# Reading a nanobody's interface with a phosphopantetheine binding protein

The starting design is a nanobody that sits against a largely helical face of a phosphopantetheine binding protein from Anaerobacterium chartisolvens. Every structure and binding change described here comes from computation, and none from laboratory measurement.

Target sequence: MEIDYVRTVIKQLILKKAECPEFKDDIDLFSTGLNLNSIQYIELVVEIETKFGIKFDNKDLLIDAFNNVGELVRYVFSKVELKHKQE

Starting nanobody: QVQLQESGGGLEQPGGSLRLSCATSGVTGEILAMGWYRQAPGKQRELVATFLSFGSKDYADFVEGRFTISRDNAKNTVYLQMNGLRPEDTAVYYCHAIVRGSGGYGYESYWGQGTQVTVSS

Residues are numbered sequentially along each chain, without an antibody numbering scheme. The target's hydrophobic Ile39 and Ile42 are covered by binder Leu32 in CDR1, Leu47 in the framework, Thr50 and Leu52 in CDR2, and Ile98 in CDR3. CDR2 also reaches target Asn58 and Leu61, and its Asp58 hydrogen-bonds to target Ser38. CDR3 runs along the target from Glu43 to Lys55.

## F54W + Y107K

Binder Phe54 rests against target Asn58 and Leu61. Binder Tyr107 lies across target Glu43, Val46 and Glu47, hydrogen-bonding to the last. What do a larger ring and a positive charge do in their places?

Prediction: The candidate ranks lower than the start. Trp54 adds target Leu62, but Lys107 loses Glu47, and binder Thr50 stops packing against target Ser38. A complementary charge may be a poor substitute for tyrosine's ring and hydroxyl.

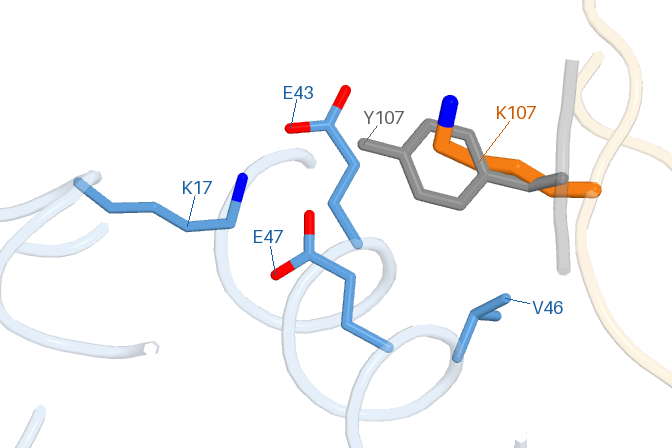
Y107K near target Glu43, Val46 and Glu47, with the old side chain gray, the new one orange and target residues blue. The close-ups each come from a single predicted structure, whose polar contacts are dashed; some don't hold up in repeat predictions, and the text doesn't count them.

## F54H + S109H

Binder Phe54 meets target Asn58 and Leu61, while Ser109 in CDR3 has no steady partner. How does histidine fare at both sites?

Prediction: The modelled interaction gets stronger, making this the current lead. His54 adds target Leu62, and His109 hydrogen-bonds to target Glu43, although binder Thr50 loses its packing against Ser38. Histidine's longer reach than serine plausibly helps, but neither mutation is tested alone.

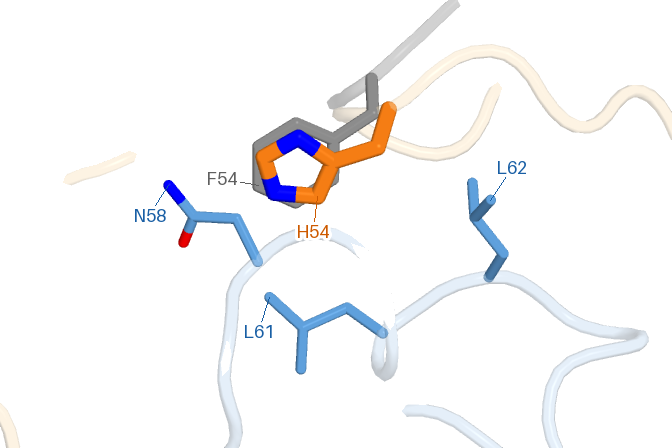
F54H beside target Asn58, Leu61 and Leu62.

## E30Y + L52D

Glu30 in CDR1 makes no lasting contact, and binder Leu52 lies against target Ser38 and Ile42. What follows when one loses a charge and the other gains one?

Prediction: The pair ranks far below the current lead, with no reliable bound arrangement. Stripping water from aspartate beside a hydrophobic isoleucine is one likely cost.

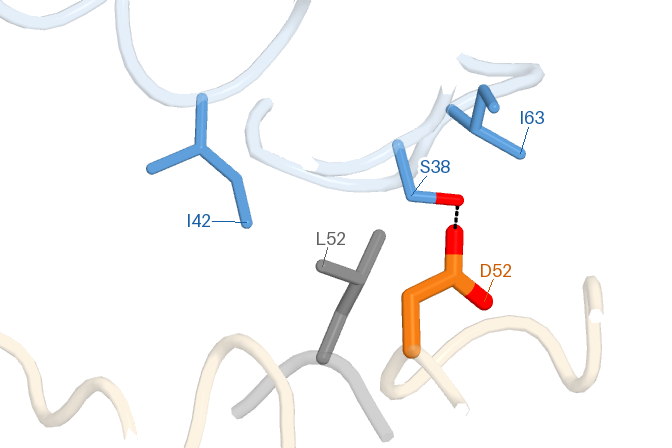
L52D near target Ser38, Ile42 and Ile63.

## I98P + Y107R

In CDR3, Ile98 touches target Ile39, and Tyr107 spans target Glu43, Val46 and Glu47. How does the loop respond to proline and arginine?

Prediction: Binding is predicted to be much worse, and the nanobody's placement becomes uncertain. Proline may distort the base of the loop, and arginine may not reproduce tyrosine's fit.

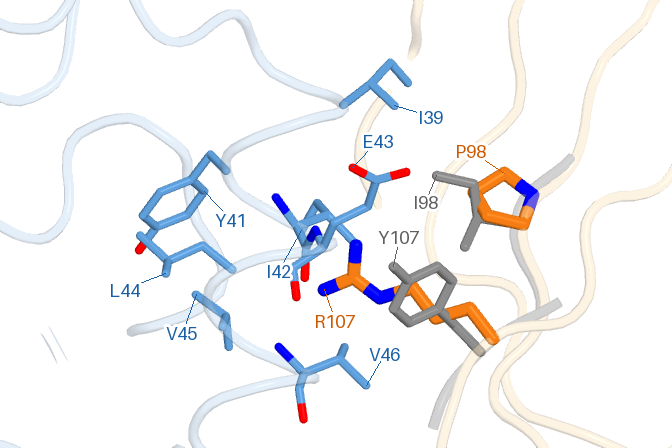
I98P + Y107R laid onto the earlier design's pose, near target Ile39, Ile42, Glu43 and Val46.

## S56T + G106W

Ser56 in CDR2 grazes target Leu62 and Ile63, while Gly106 in CDR3 makes a backbone hydrogen bond to target Thr50. What does extra bulk bring?

Prediction: The modelled interaction gets much weaker. Thr56 settles against target Ile63, binder His96 gains target Ile39, and binder Tyr105 gains a backbone hydrogen bond to target Thr50. Yet Trp106 loses its own bond and only skims the helix, suggesting that the loop needs glycine's small size or flexibility.

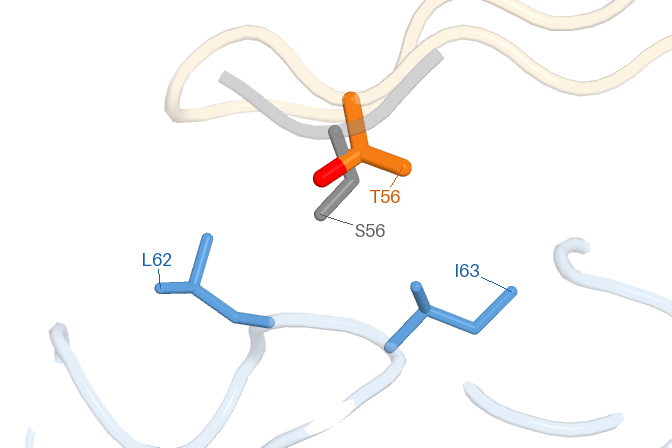
S56T beside target Leu62 and Ile63.

## L32V + Y105L

Binder Leu32 covers target Ile42. Binder Tyr105 nestles among target Glu49, Thr50, Gly53 and Lys55, hydrogen-bonding to the Gly53 backbone. How do smaller hydrophobic residues compare?

Prediction: This candidate ranks far lower and cannot be placed with confidence. Shorter side chains may leave gaps, and leucine has no hydroxyl to offer the target backbone.

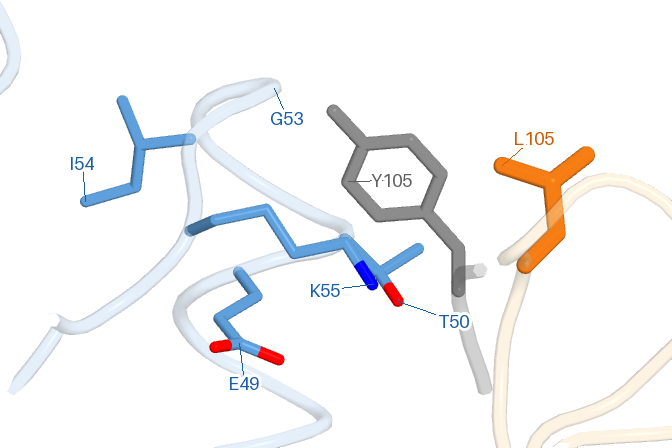
Y105L among target Glu49, Thr50, Gly53 and Lys55.

## H54M + G55F

In CDR2, His54 contacts target Asn58, Leu61 and Leu62, while Gly55 has no regular partner. What if both become more hydrophobic?

Prediction: The ranking is essentially unchanged, and the current lead stays. Met54 holds no steady contact, Phe55 brushes target Leu62, and binder Thr50 loses target Ile39. The contacts do not explain why these losses cost so little.

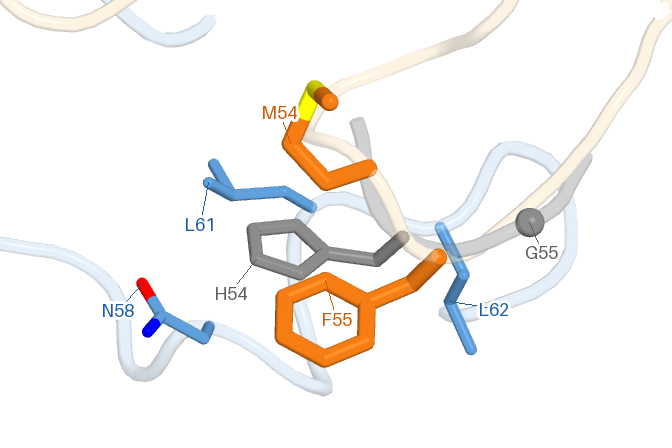
H54M + G55F near target Asn58, Leu61 and Leu62.

## G55P + G106L

Binder Gly55 has no stable contact, whereas binder Gly106 bonds through its backbone to target Thr50. What happens when both glycines are replaced?

Prediction: The mutations are predicted to impair binding greatly. Pro55 finds no partner, Leu106 loses the bond and just grazes target Val46 and Thr50, and binder Tyr105 slips off target Glu49. A side chain at 106 again seems to disturb CDR3, though proline may contribute.

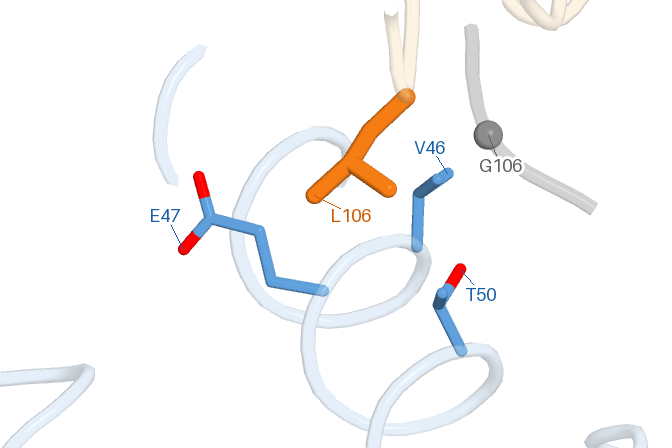
G106L beside target Val46, Glu47 and Thr50.

## R100W + Y105F

Arg100 in CDR3 forms a salt bridge with target Glu49 but lies near the like charge of target Lys55. Binder Tyr105 bonds to target Gly53. What comes of removing the charge and the hydroxyl?

Prediction: The candidate is predicted to bind far worse, with no dependable pose. The salt bridge and hydrogen bond probably outweigh any relief from repulsion.

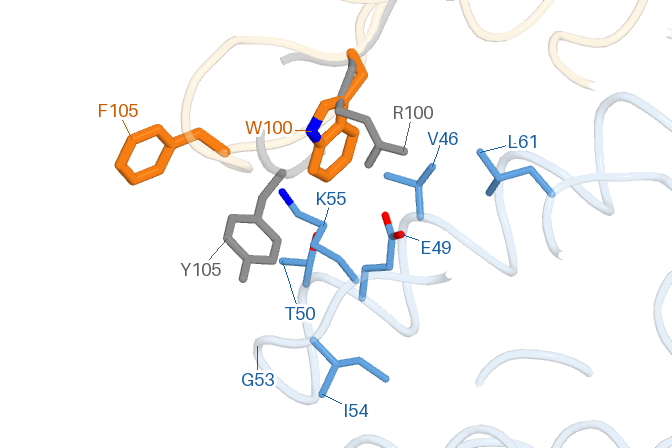
R100W + Y105F laid onto the earlier design's pose, near target Glu49, Gly53 and Lys55.

## S53V + K57T

Neither Ser53 nor Lys57 in CDR2 touches the target consistently. Do branched side chains here make a difference?

Prediction: The pair ranks higher and is carried into the current lead. Val53 now packs against target Leu61, while Thr57 has no steady contact. The hydrophobic pairing is a plausible cause, though an indirect effect of removing lysine remains possible.

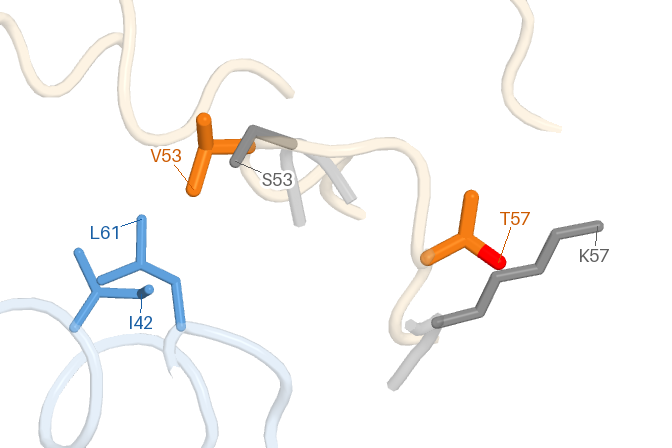
S53V + K57T with target Ile42 and Leu61.

## T50N + L52E

Binder Thr50 now rests on target Ile39, and binder Leu52 on target Ser38. How does this patch take to more polar partners?

Prediction: The modelled interaction gets weaker. Asn50 adds a hydrogen bond to Ser38 and Glu52 reaches target Ile42, but binder Val53 loses Leu61. That loss and a charge against hydrophobic surface may cost more than the bond returns.

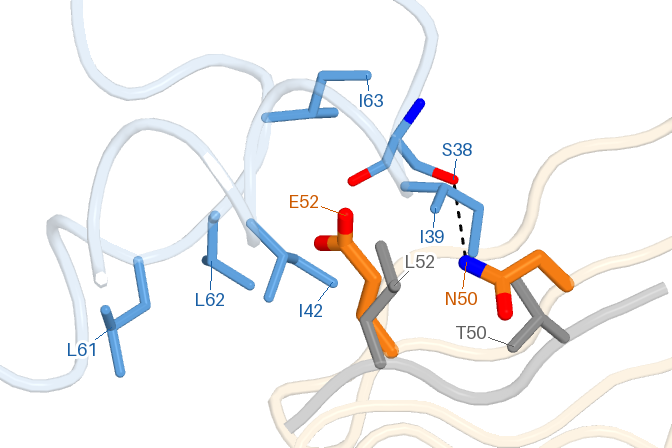
T50N + L52E near target Ser38, Ile39, Ile42 and Leu61.

## L32G + Y105F

Binder Leu32 contacts target Ile42, and binder Tyr105 bonds to the backbone of target Gly53. What if the first loses its side chain and the second its hydroxyl?

Prediction: Predicted binding is much worse, and no trustworthy pose emerges. Lost hydrophobic cover, the missing hydroxyl or both could be responsible.

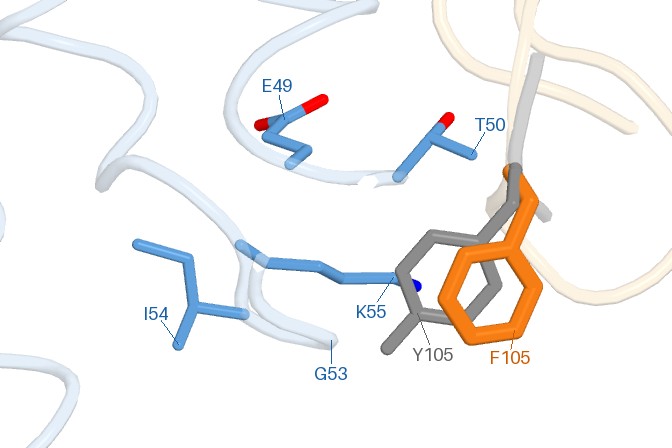
Y105F among target Glu49, Thr50, Gly53 and Lys55.

## H54Y + Y105L

Binder His54 touches target Leu61 and now hydrogen-bonds to target Asn58. Binder Tyr105 occupies its site around target Gly53. How do tyrosine and leucine serve instead?

Prediction: The candidate ranks lower. Tyr54 keeps the packing without the bond, Leu105 merely brushes target Thr50, and binder Gly104 loses its backbone bond to target Lys55. Binder Val53 and Asp58 also lose packing, although Leu52 gains target Ile42. Tyr105 may help seat the surrounding loop.

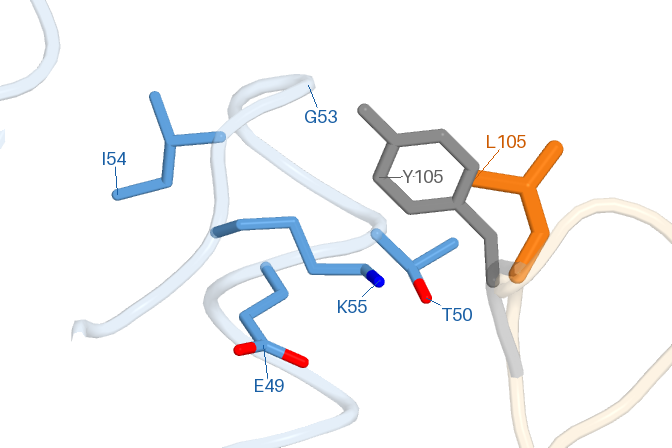
Y105L beside target Thr50, Gly53 and Lys55.

## T50F + S56T

Binder Thr50 lies on target Ile39, and binder Ser56 lightly touches target Leu62. What does enlarging both do?

Prediction: These mutations are predicted to impair binding. Phe50 adds target Ser38 and Thr56 meets target Ile63, but binder Ile98 loses Ile39. The ring may crowd a patch that several binder residues share.

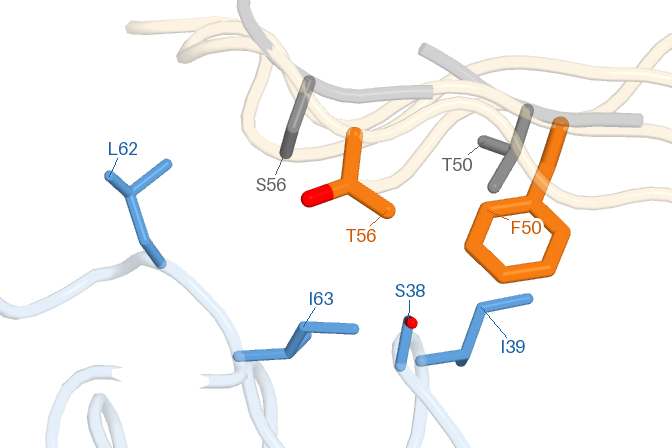
T50F + S56T near target Ser38, Ile39, Leu62 and Ile63.

## T50Y + L52A

Binder Thr50 and Leu52 sit against target Ile39 and Ser38, respectively. What if one grows while the other shrinks?

Prediction: The modelled interaction gets far weaker. Tyr50 keeps Ile39 and Ala52 meets target Ile42, but binder Val53, Asp58 and Ile98 all lose packing. Redistributing the bulk appears to unsettle the neighbors.

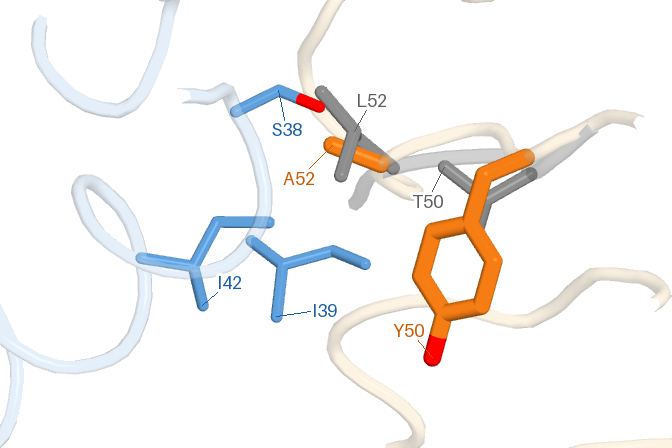
T50Y + L52A beside target Ser38, Ile39 and Ile42.

## I98L + G103S

In CDR3, Ile98 contacts target Ile39, and Gly103 has no steady partner. What do a shifted branch and a small polar side chain change?

Prediction: The candidate is predicted to bind better and becomes the current lead. Leu98 packs against target Ile42 instead of Ile39, while Ser103 makes no lasting contact. Leucine's shape may fit the patch better, though its effect is not separated from that of G103S.

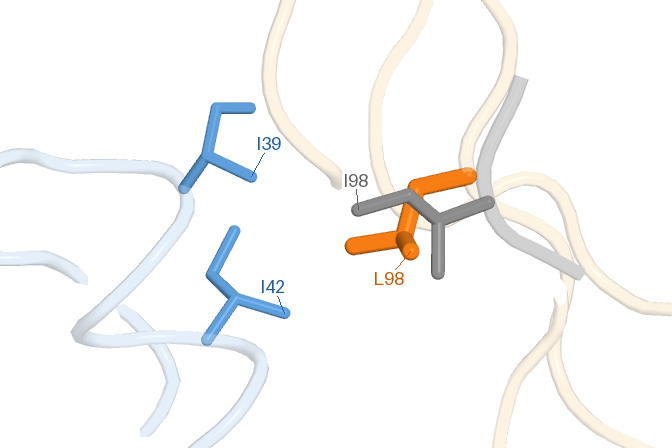
I98L beside target Ile39 and Ile42.

## What this target wants from a binder

The best design carries S53V + F54H + K57T + I98L + G103S + S109H. It ranks far higher than the start, and its interface is predicted with confidence.

Final nanobody: QVQLQESGGGLEQPGGSLRLSCATSGVTGEILAMGWYRQAPGKQRELVATFLVHGSTDYADFVEGRFTISRDNAKNTVYLQMNGLRPEDTAVYYCHALVRGSSGYGYEHYWGQGTQVTVSS

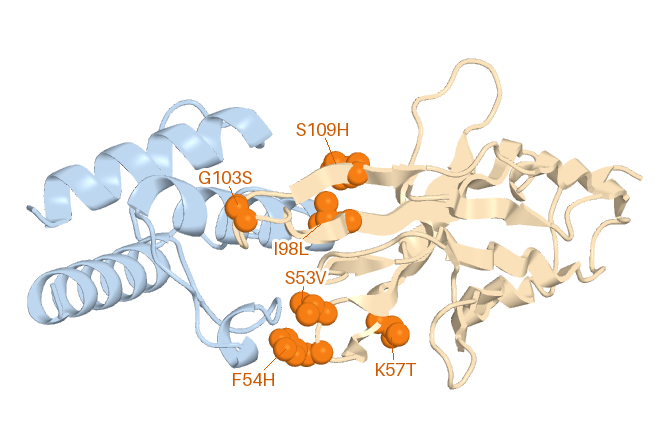
The final complex, with the target pale blue, the binder pale orange and side chains that differ from the start as orange spheres.

The predictions favor medium-sized hydrophobic side chains over target Ile39 and Ile42: binder Leu32, Leu47, Leu52 and Leu98, with a compact Thr50. Nearby, binder Asp58 hydrogen-bonds to target Ser38, while binder Val53 and His54 cover target Leu61. Position 54 appears to allow some variety.

Along the target's acidic stretch, they favor well-placed polar partners from CDR3. Arg100 pairs with target Glu49, Tyr107 with target Glu47, and His109 with target Glu43. Binder Tyr105 supplies both a ring and a hydrogen bond at target Gly53, flanked by the backbone bonds of binder Gly104 and Gly106.

They disfavor shrinking binder Leu32, aromatic bulk at 50, an acid or alanine at 52, proline at 98, large residues at 106, and replacing Arg100, Tyr105 or Tyr107. Because every mutation comes paired with another, each of these preferences remains an inference.